Designing a minibinder against Golgin subfamily A member 7

This site on human Golgin subfamily A member 7 mixes acidic and basic side chains with aromatic rings and exposed loop backbone. A binder has to cover the greasy parts while giving each polar group it buries a partner to replace water.

The target sequence is: MRPQQAPVSGKVFIQRDYSSGTRCQFQTKFPAELENRIDRQQFEETVRTLNNLYAEAEKLGGQSYLEGCLACLTAYTIFLCMETHYEKVLKKVSKYIQEQNEKIYAPQGLLLTDPIERGLRVIEITIYEDRGMSSGR

The starting binder, a helical protein of 70 residues, is: SLREMQLAILEYRFREIPQVAEWAKDDLNILINQTDSPAMQIKYFMEVLRQQTPVFKHFMRKKKAEELNQ

Modelled complex:
Amino acid sequence: MRPQQAPVSGKVFIQRDYSSGTRCQFQTKFPAELENRIDRQQFEETVRTLNNLYAEAEKLGGQSYLEGCLACLTAYTIFLCMETHYEKVLKKVSKYIQEQNEKIYAPQGLLLTDPIERGLRVIEITIYEDRGMSSGR
Amino acid sequence: SLREMQLAILEYRFREIPQVAEWAKDDLNILINQTDSPAMQIKYFMEVLRQQTPVFKHFMRKKKAEELNQ
Repeated sequence: MRPQQAPVSGKVFIQRDYSSGTRCQFQTKFPAELENRIDRQQFEETVRTLNNLYAEAEKLGGQSYLEGCLACLTAYTIFLCMETHYEKVLKKVSKYIQEQNEKIYAPQGLLLTDPIERGLRVIEITIYEDRGMSSGR
Repeated sequence: SLREMQLAILEYRFREIPQVAEWAKDDLNILINQTDSPAMQIKYFMEVLRQQTPVFKHFMRKKKAEELNQ
């Protein structure tokens, strides 16, 4: 087993924004370490798309607890549907991350790690050196 | 207290993957500090359970795969 040599130059973590409650939302601020590796607009679109997908997972509409008596019977069904819907969205996120890595991040020497591997707490971006050289073409 | 009971429930429910139990407890503590309302604290507890259950299933599946290889 080889000792780990640094093909990894560093890591960037995009923090989860807890200010809007339980909705899984990540900060869109562009980290300076990626400035010369990836277009700011593509990064912001990636994070916005992820945020929109996670927001979609929450849209089964738990706005009112005052319908609670009716919701006792439907809460069991809604709980099961929201859990299943959430799992489907997490699979969409995994597929989107795979596509983003192949098309945008890997060519620039970056690897986007699915937040599910970090408990939905951060987006981890690994920065490699001397990889993804499309040789300036 | 309500917080202590909620943390104990999370620890027990996710005990098979201690890392998920810790993540769930951390999320709950962050969210509970944002409100003084017991109703909102209960809502946050239920939502943390909902969000972390798929994460727990993900790691349980990985654990079973590793046990099969041993």

All structures here are predicted, and each outcome comes from comparing computed interfaces, not from measurement. Each round applies swaps to the best binder so far, the reference. The starting design has no reliable placement on the target.

Round 1 tries Q34R in binder helix 2, where the glutamine has no assignable contacts. Computed binding stays about level, and the swap is dropped. The binder still has no settled position to interpret.

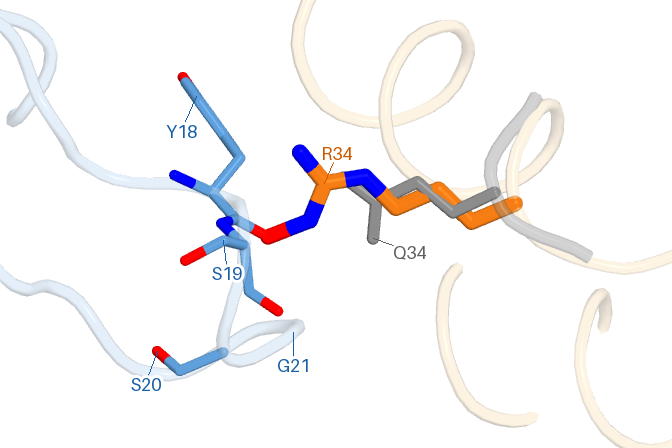
Q34R near target Y18, S19, S20 and G21, with the old side chain gray, the new one orange and target residues blue. Here and below, any dashes link polar atoms that lie close in one sampled model; the text follows the consensus of the predictions, so the two can differ.

Round 2 makes D26E+F59H, in helices 2 and 3, again with no old contacts to go on. The pair is expected to help slightly and becomes the reference. The binder now docks, with E26 forming a salt bridge to target R121 and H59 resting on target E117. Longer reach and a more polar ring plausibly suit these charged partners, though neither swap is isolated.

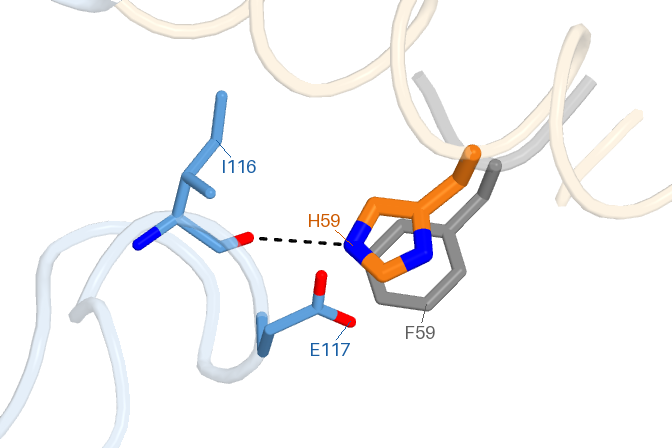
F59H beside target I116 and E117.

Round 3 tests W23F+E47Q. In helix 2, W23 lies against target R118, G119 and R121, with a backbone hydrogen bond to the last; in helix 3, E47 touches target T22. Predicted binding is about the same, so the reference stays. The placement becomes uncertain, however, leaving no contacts to explain the tie.

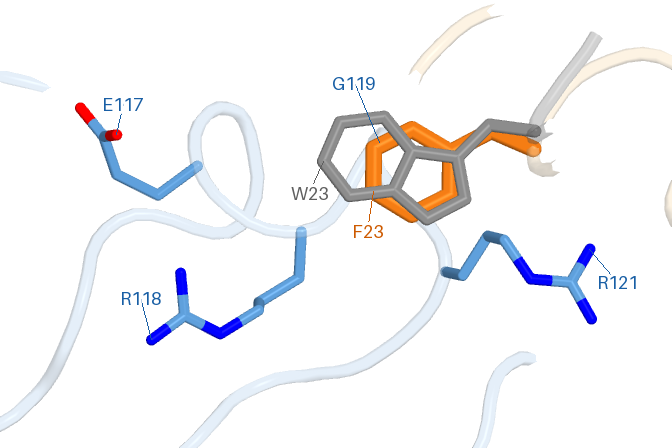
W23F with target E117, R118, G119 and R121.

Round 4 combines L31Y+Q34R in helix 2. L31 sits against target Y18, G21 and T22, while Q34 hydrogen-bonds to the backbone of that Y18. Computed binding goes up, and both are kept. Y31 still covers target Y18 and T22 and adds a hydrogen bond to target R16, while R34 bonds to the target backbone at both Y18 and G21. Either could help by satisfying the loop's polar groups; Q34R did nothing alone, but that was in an undocked binder.

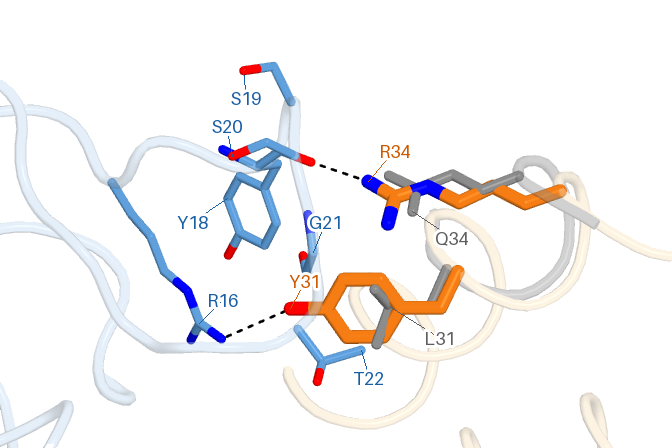
L31Y+Q34R around target R16, Y18, G21 and T22, with the old binder laid onto the new pose.

Round 5 introduces W23E+Q52T. W23 covers target R118, G119 and R121, and Q52 in helix 3 hydrogen-bonds to the backbone of the same G119. The variant is predicted to bind far worse and is discarded. No dependable placement survives. Glutamate lacks the broad ring and threonine has less reach, so either may loosen the hold on this loop.

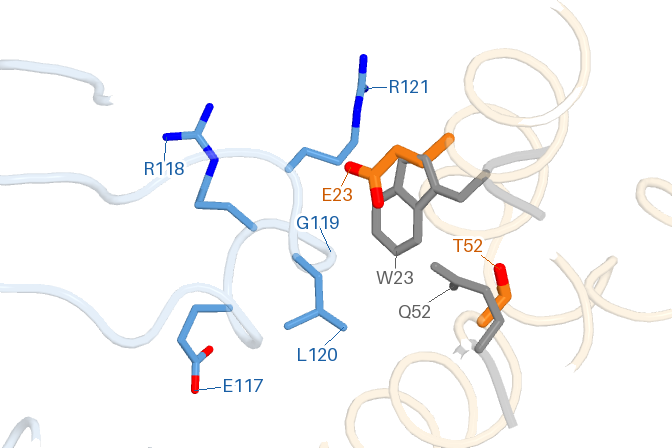
W23E+Q52T along target residues E117 to R121.

Round 6 makes D27L in helix 2. The aspartate forms salt bridges with target R16 and R121, and both touches and hydrogen-bonds to target Y18. The swap is computed to be unfavorable, and D27 stays. Leucine keeps only the packing on target Y18, and binder Y31 loses its bond to target R16. Removing the charge between two arginines is the likely cost.

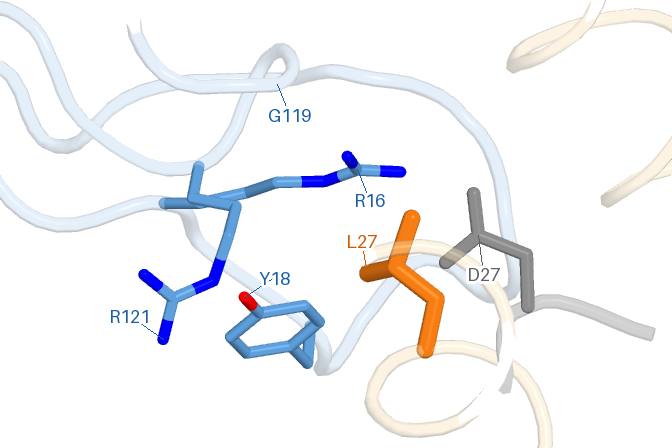
D27L among target R16, Y18, G119 and R121.

Round 7 pairs W23K+R61K, changing the tryptophan on target R118, G119 and R121 and a helix 3 arginine that only grazes target E87. Computed binding goes down sharply, and neither is kept. The binder again has no clear docking position. With either charge at position 23 accompanying a collapse, loss of the ring is the suspect, though both came with a second swap.

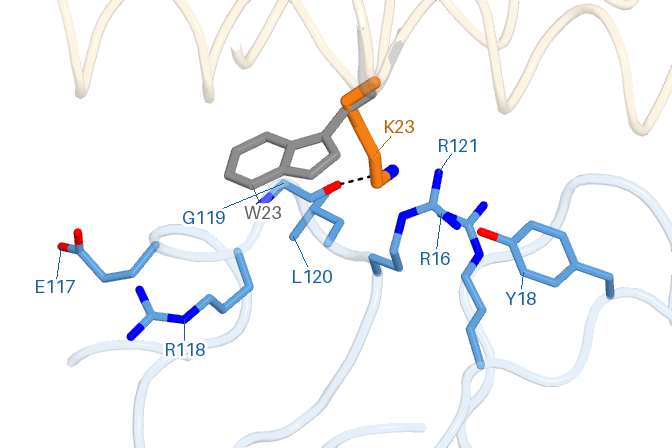
W23K with target R16, Y18 and E117 to R121.

Round 8 tries E47K. The glutamate rests on target T22, close to the like charge of target E58. This design is predicted to bind better and becomes the reference. K47 keeps the threonine contact and forms a salt bridge with target E58, while binder M46 and L49 settle onto target Y76. Turning repulsion into attraction is the natural reading.

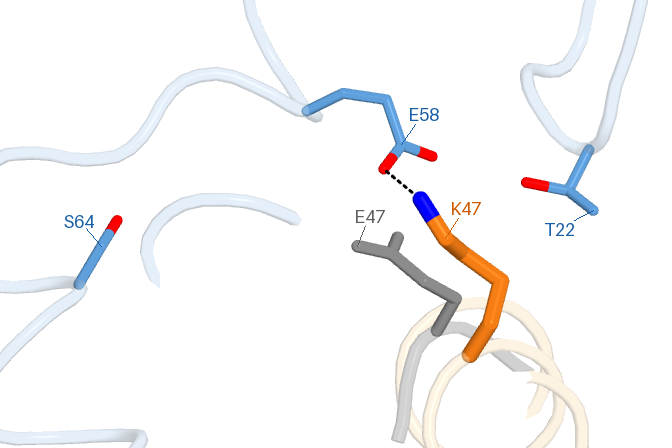
E47K near target T22, E58 and S64.

Round 9 makes K47Q, replacing the lysine that touches target T22 and pairs with target E58. Computed binding hardly moves, so K47 remains. Glutamine hydrogen-bonds to the same glutamate. Since a neutral partner does about as well, the previous gain probably owes more to removing repulsion than to the salt bridge itself.

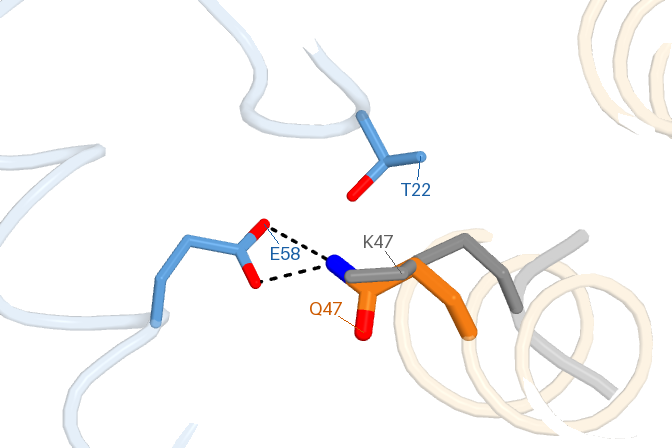
K47Q beside target T22 and E58.

Round 10 tests R34Q+Q51V. R34 bonds to the target backbone at Y18 and G21. Q51, in helix 3, hydrogen-bonds to target R16, E58 and the T22 backbone, and leans on target Y86. The pair is expected to hurt and is dropped. Q34 only brushes the loop, V51 retains just the tyrosine contact, and binder D27 loses target R16 and Y18. A thinner polar network probably explains the loss, but the blame cannot be divided.

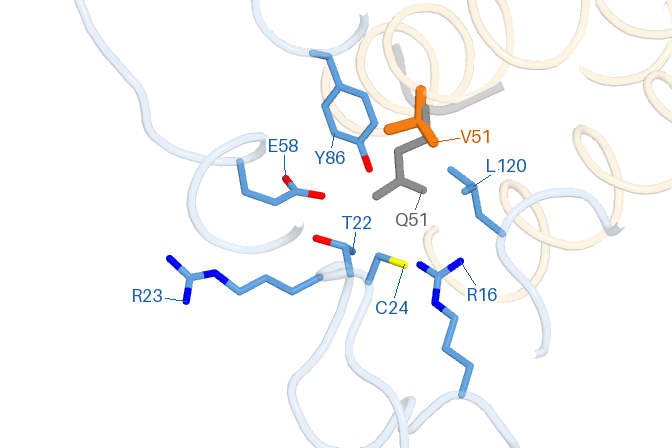
Q51V with target R16, T22, E58 and Y86.

Round 11 brings E22R+I32L, at helix 2 positions with no consistent target contact. The effect is computed to be neutral, and the reference stands. Neither new side chain engages the target, which fits positions outside the interface.

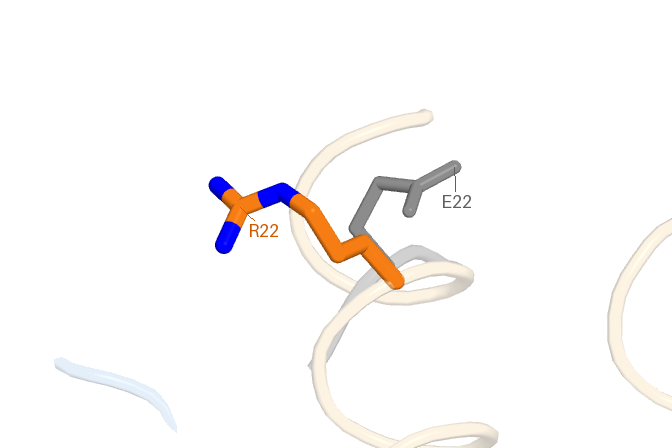
E22R, with no target residue close enough to be drawn.

Round 12 restores two starting residues with E26D+Y31L. E26 pairs with target R121, while Y31 covers target Y18 and T22 and bonds to target R16 and the T22 backbone. Computed binding goes down, so both reversions are rejected. D26 scarcely reaches the arginine, and L31 keeps only the threonine packing. The shorter acid, the missing phenol or both could be responsible.

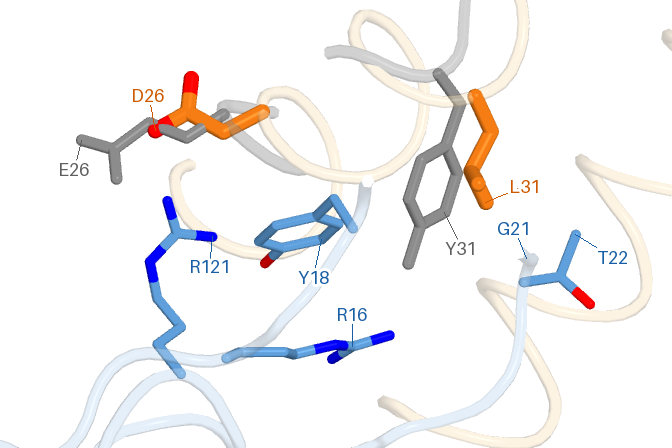
E26D+Y31L with target R16, Y18, G21, T22 and R121.

Round 13 repeats D27L on the reference that now carries K47, with the aspartate still engaging target R16, Y18 and R121. Predicted binding is essentially unchanged, and the swap is not adopted. Leucine only skims those three partners, while binder R13 and F14 gain contact with target Y76. That might compensate, but the contacts do not clearly explain the difference from round 6.

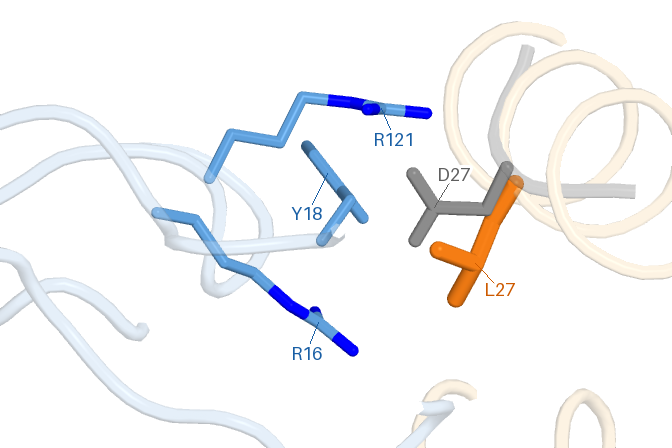
D27L beside target R16, Y18 and R121.

Round 14 makes D27L+Q52L, replacing the same bridging aspartate and the glutamine bonded to the target G119 backbone. The pair is expected to make little difference and is left behind. L27 touches target Y18, L52 hardly meets target G119, and binder R50 gains a salt bridge to target E67. Neither original side chain appears indispensable here.

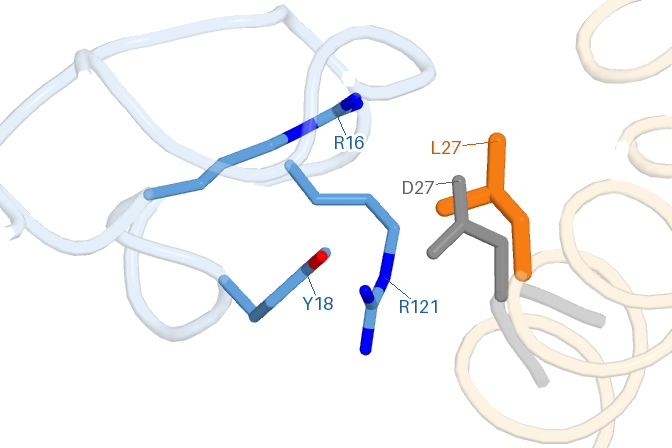
D27L, one swap of the pair, with target R16, Y18 and R121.

Round 15 tries L49F+R50K in helix 3. L49 contacts target Y76, while R50 lies against target F79 and Y86 and bonds to the target A57 backbone. The combination is computed to be strongly unfavorable and is discarded. F49 contacts target F79 instead, and K50 pairs with target E58 and touches target M82 and Y86. Binder M46 and T53 lose their packing on target Y76 and F79, respectively. The rearranged aromatic patch may cost more than a new salt bridge returns.

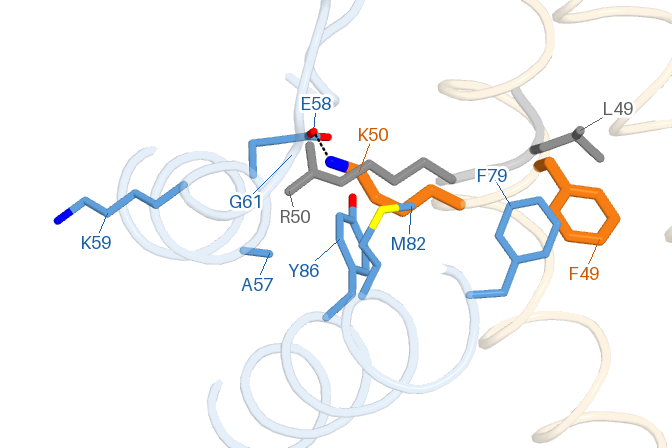
L49F+R50K among target A57, E58, F79, M82 and Y86.

Round 16 tests R13L+W23Y. R13, in helix 1, bonds to the target backbone at A75 and Y76 and touches target T77; W23 covers target R118, G119 and R121. The variant is predicted to bind far worse, and the reference holds. No trustworthy placement remains. Leucine cannot make arginine's side-chain hydrogen bonds, and tyrosine may fit less well than tryptophan, so either could be the cause.

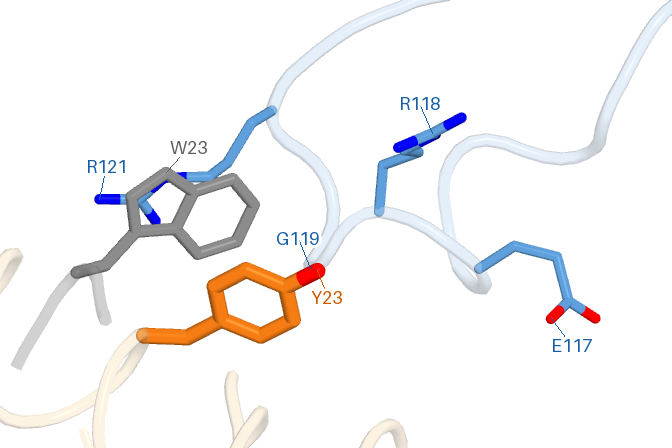
W23Y with target E117, R118, G119 and R121.

The best design is the round 8 reference, carrying D26E+L31Y+Q34R+E47K+F59H. It is predicted to bind far better than the start, with moderate confidence in its modelled interface.

Its sequence is: SLREMQLAILEYRFREIPQVAEWAKEDLNIYINRTDSPAMQIKYFMKVLRQQTPVFKHHMRKKKAEELNQ

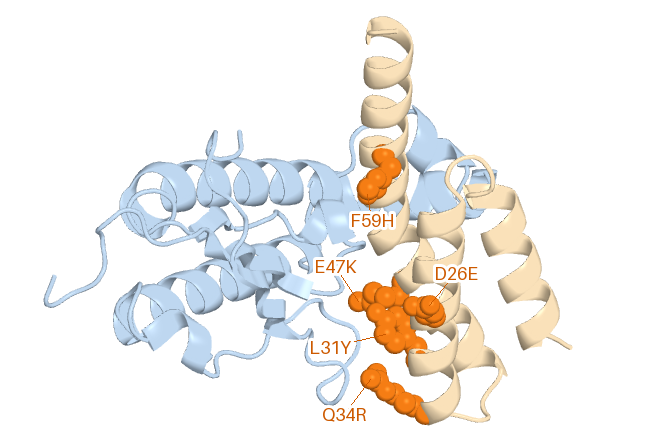
The whole final complex, with the target pale blue, the binder pale orange and side chains that differ from the start as orange spheres.

On binder helix 2, the predictions favor side chains that combine reach with polar bonding: glutamate at 26 for target R121, and tyrosine at 31 with arginine at 34 for the target loop from R16 to T22. Aspartate is the safer choice at 27, although its value depends on the background. Tryptophan is favored at 23, since every variant replacing it loses a reliable placement, though always alongside another swap and, with phenylalanine, without a fall in computed binding.

On helix 3, the predictions favor lysine or glutamine at 47 facing target E58, and, on evidence from paired swaps, leucine at 49 and arginine at 50 against the aromatic patch, glutamine at 51 in the polar network, and histidine at 59 by target E117. Arginine at 13 adds backbone bonds from helix 1. They argue against an acid facing target E58, a charged chain in place of the ring at 23, and shortening the side chains that reach the target's R16 to T22 loop.